# Antibody variants against a Haloarcula output domain protein

The target was the Halobacterial output domain-containing protein from Haloarcula.

Target sequence: MSKSNRRSTDGGSSPPMNVTRKQFDWSETRPSAAVTEHISAITGREQTAFAPLYETIDPEALDSLIDSSDRSTPVSISFEYAGHSVTVRSDGELVVKAPSASIGR

Starting Fv, with heavy (HC) and light (LC) chains each numbered sequentially: VH: QVQLQQWGAGLLKPSETLSLTCAVYGGSFSGYSYSWIRQPPGKGLEWIGEIDDGGSTNYNPSLKSRVTMSVDTSKNQFSLKVSSVTAADTAVYFCARASEESVILTVWGKGTTVTVSS VL: QSVLTQPPSASGTPGQRVSISCSGSSSKISSAFVWWYQQLPGTAPKLLIFGNDLRPSGVPDRFSGSKSGTSASLAISGLRSEDEADYYCAAEDGSSGGEVFGTGTKVTVL

In silico complex, binder last:
């Protein structure tokens, strides 16, 4: 987290991997599993390279909030994990922003 | 945009030390990890090692005994040394960059051809 | 142990679909995620696909990636002469923590 704060005003252009969006069906995939899987996908590192998600956010609480929400009423949960800004939306979208310094500008 | 520019001596004799430098332009040096990769003529890519902006290194085990990498943050540069070279070290050497949390190499230098005479 | 195996070559005519496989000799090396580089003749590699199937900005959608079991694949649909290049899969090397490259595939457009 600290490096992204230090460089939050970096005027970087649209680097190929700065922001990723992926659509999930939360009835088929737990949001907590989607978060860790997607971070591994965009970094190329195994999930064990990062601190466990529960040190950042309770995985069962995250899953329950998304699962219990009325799908006609949008809910969005945001947090920092593994140096990335993560947003989980009840409509199925996962948005992950790389650390602000991660891509050339 | 961010670019990596690399340089170093291209012709060496056996037993000499290969020395290459790579500089970052158009972007921040900190917050990234830096790698060297080599490619012998007509052959595939071989990862040599990586160094983060604080100087912590990780080397390919097959080359570790001969490889040293370093950073100079005041110049936005990182360097590779390979000691005791032989003809087997003849290759194009590339520098490349990944974000601190990633192993994926998103920015590459153009390569430096290094030839070790027989 | 740290080997990602690709076919040495693949070919097609313009407009055809070409697929390149990538498989690991070890479960740790063939981790859940694979990425791909394209290396045009005489140039440095360029990231083409990451996270098995994600395209960086600027990569045409005729390039696609997939993964099934312990094998990953790169597909080029609508093959063009400019796609003639070497293609490398890559993954995290479980033994060193660094990067391992596949053996490489030369794509020829006939």
């Amino acid at each position: 987290m600290s490096k992204s704060n230090r460089r939050s005003t970096d005027g970087g252009s649209s680097p190929p991997m700065n922001v990723t969006r992926k659509q999930f069906d939360w009835s088929e995939t737990r949001p907590s599993a989607a978060v860790t899987e997607h971070i591994s996908a965009i970094t190329g590192r195994e999930q064990t390279a990062f601190a466990p998600l529960y040190e950042t956010i309770d995985p069962e609480a995250l899953d329950s909030l998304i699962d219990s929400s009325d799908r006609s009423t949008p809910v969005s949960i945001s947090f920092e994990y593994a140096g990335h800004s993560v947003t989980v939306r009840s409509d199925g979208e996962l948005v992950v922003k790389a650390p602000s310094a991660s891509i050339g500008r | 945009q961010v670019q990596l520019q690399q340089w170093g001596a291209g012709l060496l004799k056996p037993s000499e030390t290969l020395s290459l430098t790579c500089a970052v332009y158009g972007g921040s040096f900190s917050g990234y990890s830096y790698s060297w990769i080599r490619q012998p003529p007509g052959k595939g890519l071989e990862w040599i090692g990586e160094i983060d902006d604080g100087g912590s290194t990780n080397y390919n085990p097959s080359l570790k005994s001969r490889v040293t990498m370093s950073v100079d943050t005041s110049k936005n540069q990182f360097s590779l040394k390979v000691s005791s070279v032989t003809a087997a070290d003849t290759a194009v050497y590339f520098c490349a960059r990944a974000s601190e949390e990633s192993v994926i190499l998103t920015v590459w230098g153009k390569g430096t051809t290094v030839t070790v005479s027989s | 142990q740290s080997v990602l195996t690709q076919p040495p070559s693949a070919s097609g005519t313009p407009g055809q679909r070409v697929s390149i496989s990538c498989s690991g000799s070890s479960s740790k090396i063939s981790s859940a995620f694979v990425w791909w580089y394209q290396q045009l003749p005489g140039t440095a590699p360029k990231l083409l696909i990451f996270g098995n199937d994600l395209r960086p900005s600027g990569v045409p959608d005729r390039f696609s990636g997939s993964k099934s079991g312990t094998s990953a694949s790169l597909a080029i649909s609508g093959l063009r002469s400019e796609d003639e290049a070497d293609y490398y899969c890559a993954a995290e090397d479980g033994s060193s923590g660094g990067e391992v490259f596949g053996t490489g595939t030369k794509v020829t457009v006939l």

All structures and binding effects were predicted by computation, not measured experimentally.

## The light-chain surface at target A41

The first step, HC R97L + LC F33M, was predicted to strengthen binding and became the working design. Methionine kept the phenylalanine's contacts with target S40 and A41 but traded target E37 for G44 as the pose shifted. Neither residue at HC 97 touched the target steadily. The flexible methionine may have suited the end of this helix, though neither swap was tested alone.

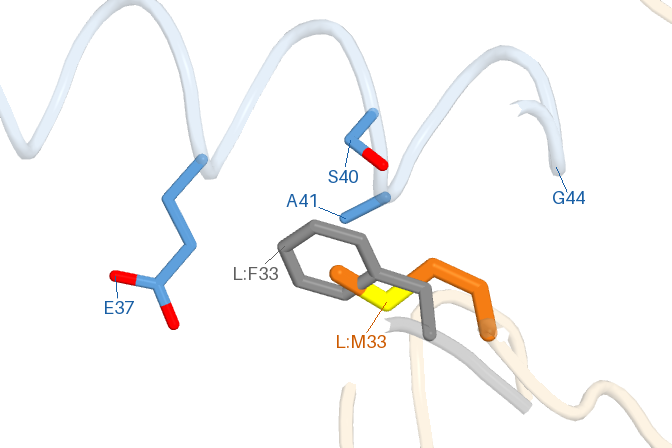
LC F33M beside target E37, S40, A41 and G44, with the old side chain gray, the new one orange and the target blue. Each close-up shows one of several predicted models, with close polar atoms joined by dashes; the description keeps to bonds found in a majority of the models.

With HC G54A + LC G51D, predicted binding was far weaker, and the pair was dropped. HC G54 had made no lasting contact, while LC G51 had grazed target A41. The variant could not be placed reliably, so crowding of the helix by a charged aspartate was only a plausible explanation.

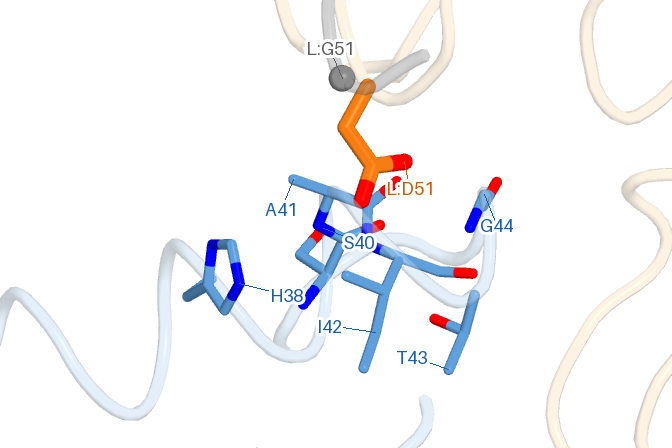
LC G51D, laid onto the earlier pose, near target S40, A41 and I42.

## CDR-H3 and its flanks around target T43 to E46

HC E101D + HC I104Y underperformed in silico. Aspartate kept the backbone hydrogen bond to target R45. Tyrosine retained isoleucine's packing on target M17, I42, T43 and G44 and added hydrogen bonds to the target backbone at A41 and G44. However, the pose moved and HC S102 lost its bond to target T43, suggesting that the larger ring came at its neighbors' expense.

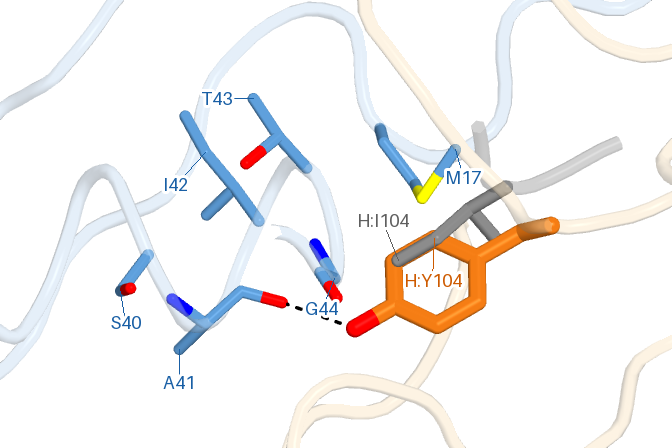
HC I104Y among target M17 and A41 to G44.

HC V103Y + LC E92Y was predicted to impair binding severely. HC 103 kept its backbone bond to target T43, but its side chain moved from target G44 to R45. LC 92 lost its salt bridge to that arginine and only brushed target G44. Two bulky rings may have been too much for this loop.

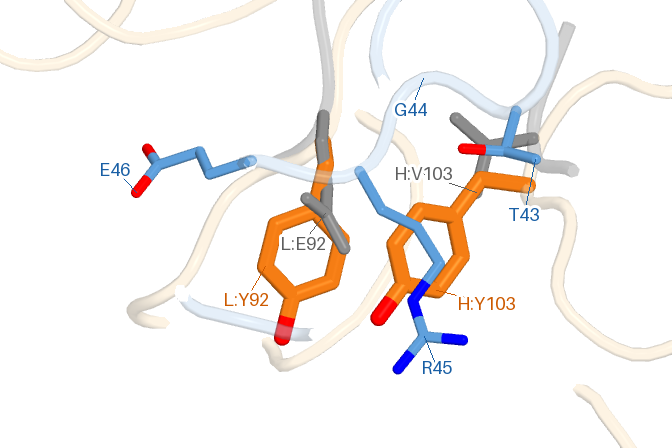
HC V103Y + LC E92Y around target T43 to E46.

The step HC S28I + LC S31M left predicted binding about the same and was not kept. Isoleucine turned a glancing contact into packing on target A101, S102 and I103, while methionine gave up serine's hydrogen bond to target E46. These changes either offset each other or mattered little.

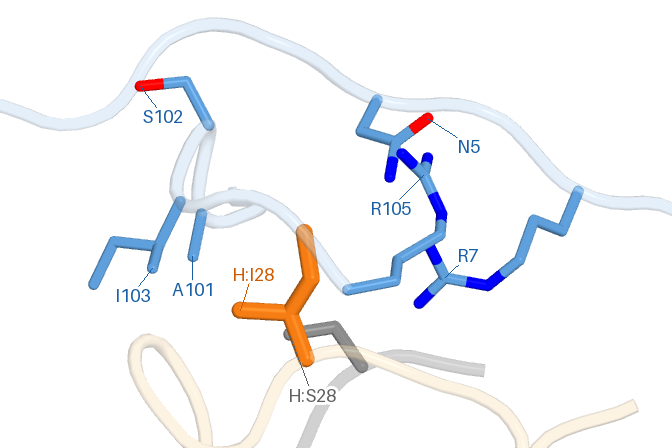
HC S28I near target A101, S102 and I103.

Predicted binding was much weaker for HC I104W + LC G51M. Both swaps added bulk near the helix end, where the isoleucine had nestled against target M17 and I42 to G44, and the glycine had approached target A41. No dependable pose emerged to confirm the suspected overcrowding.

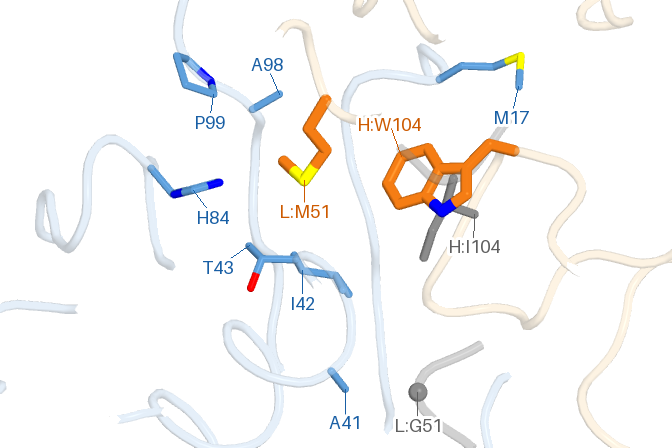
HC I104W + LC G51M with target M17, A41, I42 and T43.

HC S102H + HC V103H underperformed badly in silico. Serine had hydrogen-bonded to the target backbone at I42 and T43, while valine had paired backbones with target T43 and rested on G44. The histidines may have disrupted this close approach, but their placement was uncertain.

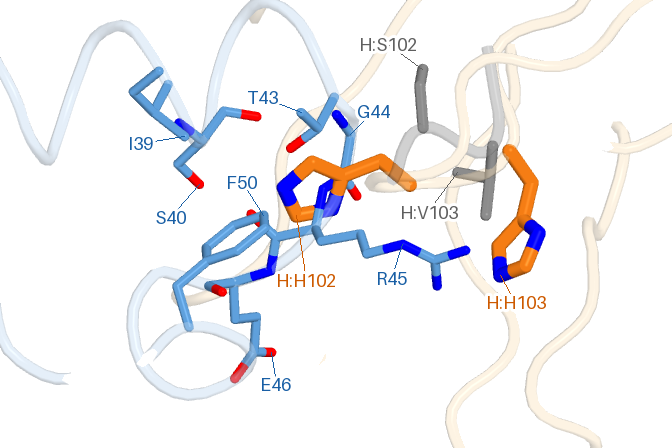
HC S102H + HC V103H, laid onto the earlier pose, beside target T43, G44 and R45.

HC E101G + LC S31R was predicted to improve binding, and both swaps entered the working design. Glycine preserved the bond to target R45, which needed only the binder's backbone. Arginine lost serine's hydrogen bond to target E46 without finding a steady partner. The contacts did not explain the gain.

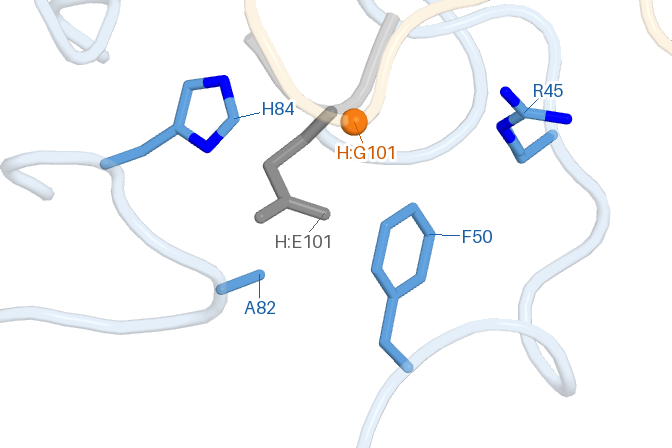
HC E101G near target R45, F50, A82 and H84.

HC G101L + LC R31H made little difference in silico, so the working design stood. Leucine kept the backbone bond to target R45 and added packing on target G83 and H84, while histidine skimmed target E46. Extra contact brought no evident benefit.

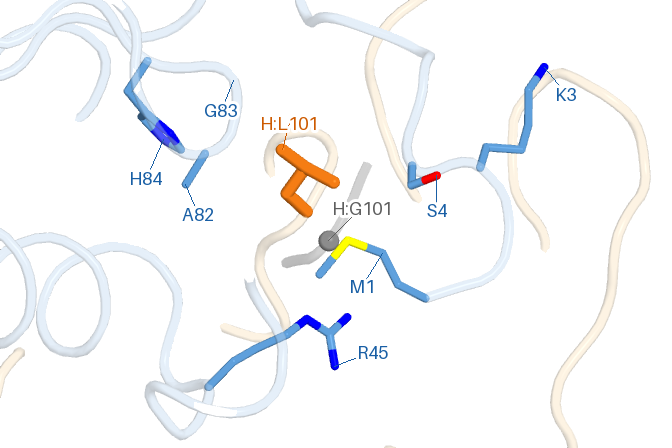
HC G101L beside target R45, G83 and H84.

## The patch around target I42 and K22

HC S102T + LC F50R was predicted to weaken binding sharply. Threonine still touched target T43 but lacked serine's hydrogen bond. Arginine packed against target I42 and bonded to its backbone, yet abandoned phenylalanine's contacts with target M17 and T20. In the shifted pose, HC I104 also left target M17, so poorer coverage of this largely nonpolar patch probably contributed.

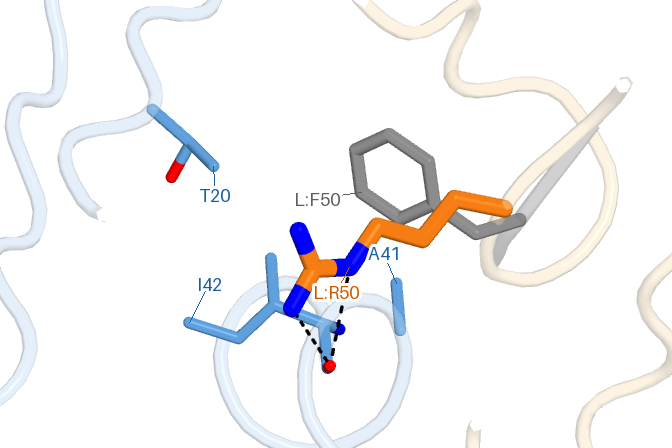
LC F50R with target T20, A41 and I42, the old binder laid onto the new pose.

With HC S102Y + HC V107I, predicted binding was essentially unchanged, and neither swap was retained. Tyrosine exchanged serine's bond to target T43 for one to target H84 and spread across target M17, I42, T43, H84 and P99. Isoleucine lost valine's contact with target P15. A large residue could therefore fit at HC 102, with some movement of the pose.

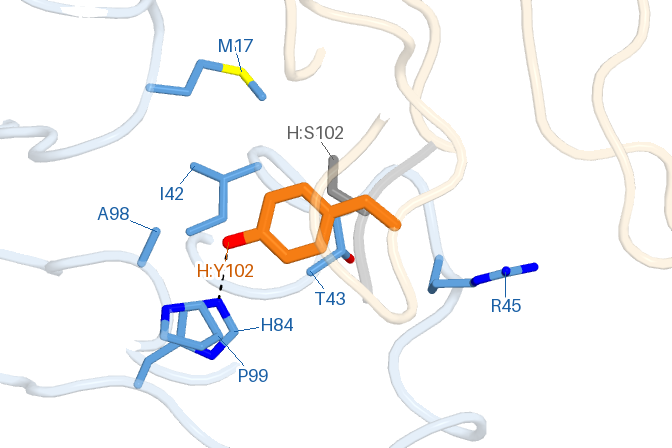
HC S102Y among target M17, I42, T43, H84 and P99.

LC L54E + LC E92G roughly matched the working design in silico and was set aside. The new glutamate kept leucine's packing on target K22, adding a salt bridge to it and a hydrogen bond to target S8. Glycine surrendered the salt bridge to target R45. One charge pair may have compensated for the other.

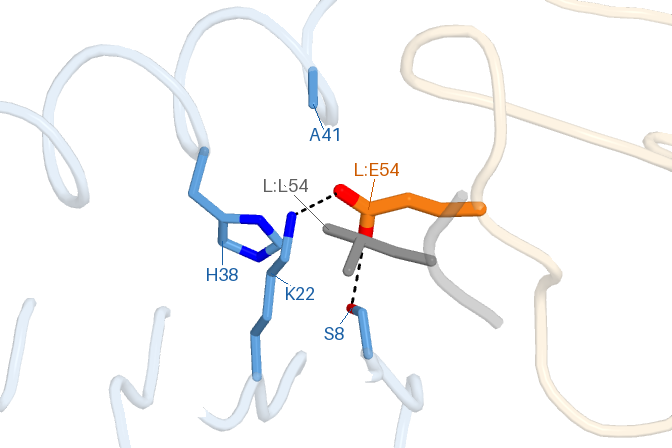
LC L54E near target S8 and K22.

For HC S102F + LC R31T, predicted binding was far weaker. Phenylalanine covered much the same surface as the earlier tyrosine, but had no hydroxyl to bond with target T43 or H84. Threonine made only faint contact with target E46. This suggested that HC 102 needed a hydrogen bond, although the differing partner swaps prevented a clean comparison.

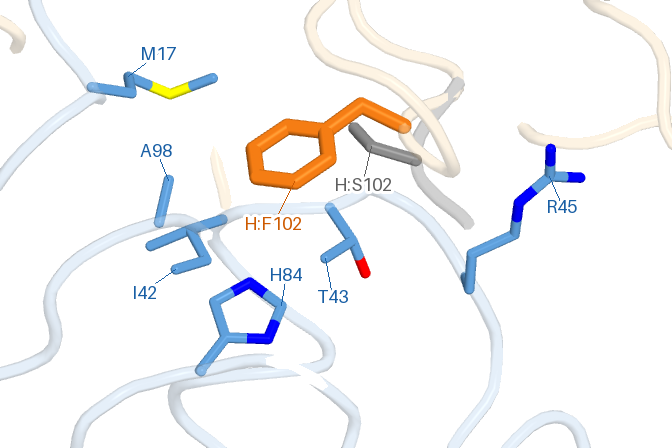
HC S102F among target M17, I42, T43 and H84.

## The target segment from P15 to K22

HC G101E + HC T106D was predicted to impair binding. Glutamate kept the backbone bond to target R45 and added contact with target F50, while aspartate, like threonine, lay against target P16. Placing a charge against a nonpolar proline may have been costly. The pose also shifted, and HC Q1 lost its backbone bond to target S13.

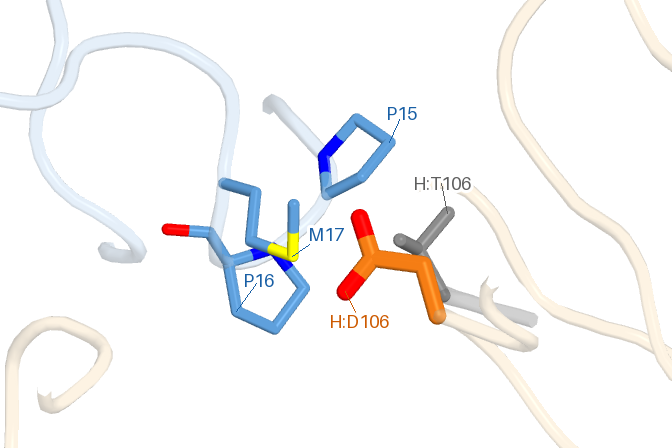
HC T106D beside target P15, P16 and M17.

The step HC Y32V + LC L54H underperformed the working design in silico. Valine lost tyrosine's packing on target P15 and S100, along with its hydrogen bond to the latter. Histidine preserved leucine's contact with target K22, making the missing tyrosine the likelier cause.

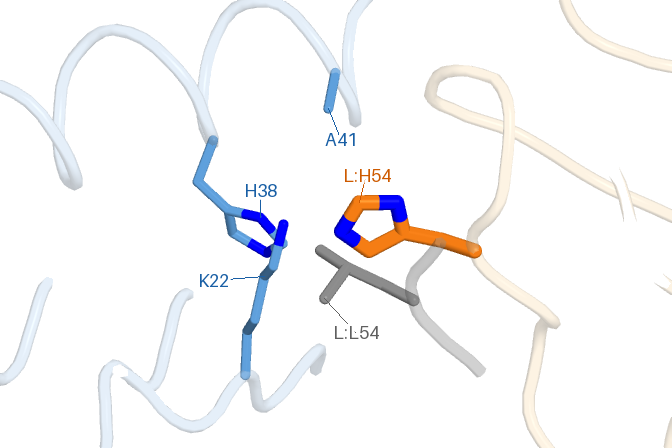
LC L54H near target K22, H38 and A41.

HC S99Y + HC G101E outperformed the working design in silico and replaced it. Serine had only grazed target A98 and S100, whereas tyrosine packed against target P15, M17, N18 and A98 and hydrogen-bonded to the backbone at P15 and N18. HC L97 also reached target P15. Glutamate simply kept the backbone bond to target R45, so the contacts pointed toward the tyrosine, though no variant isolated it.

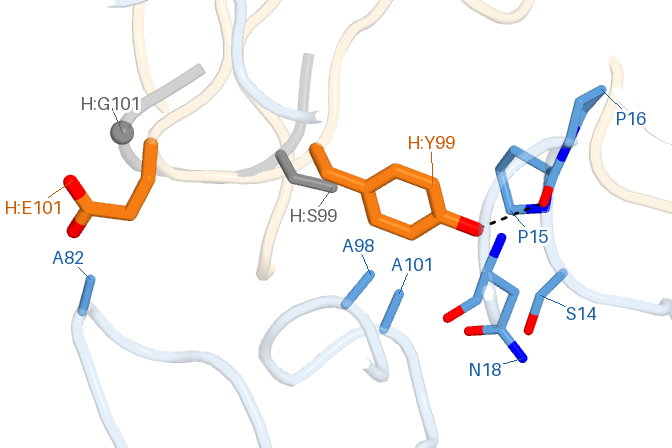
HC S99Y + HC G101E with target P15, N18, A82 and A98.

## The interface as a whole

The best design carried HC R97L + HC S99Y + LC S31R + LC F33M, with HC 101 back to glutamate. Its predicted binding was far stronger than the start's, and its confidently modelled interface included a salt bridge from LC R31 to target E46.

Its sequence: VH: QVQLQQWGAGLLKPSETLSLTCAVYGGSFSGYSYSWIRQPPGKGLEWIGEIDDGGSTNYNPSLKSRVTMSVDTSKNQFSLKVSSVTAADTAVYFCALAYEESVILTVWGKGTTVTVSS VL: QSVLTQPPSASGTPGQRVSISCSGSSSKISRAMVWWYQQLPGTAPKLLIFGNDLRPSGVPDRFSGSKSGTSASLAISGLRSEDEADYYCAAEDGSSGGEVFGTGTKVTVL

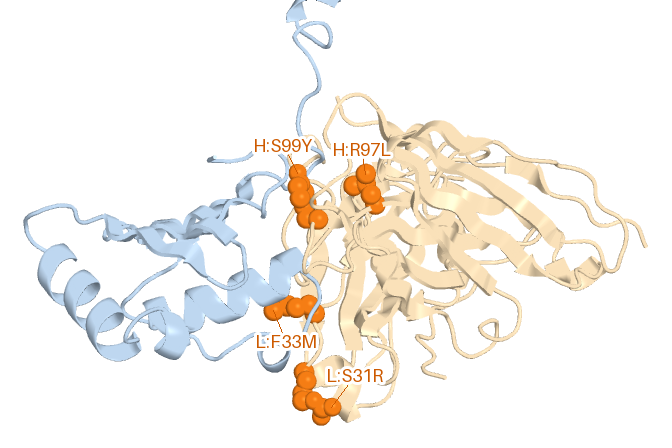
The whole final complex, with the target pale blue, the binder pale orange and side chains differing from the start as orange spheres.

The predictions favored a close fit at target I42 to R45: a hydrogen-bonding serine at HC 102, with tyrosine also tolerated, and the branched aliphatic HC V103 and I104. HC 101 bonded through its backbone and accepted varied side chains. Around target P15 to T20, they favored aromatic or uncharged packing from HC Y32, L97, Y99 and T106 and LC F50. LC M33 and the tiny LC G51 lay along the helix, while LC E92 and R31 offered complementary but apparently replaceable charges to target R45 and E46.

Because the swaps came in pairs, the cautions remained inferences. The predictions disfavored added bulk at HC 103, HC 104 and LC 51, charge at LC 50 or HC 106, and loss of the hydrogen bond from HC 102.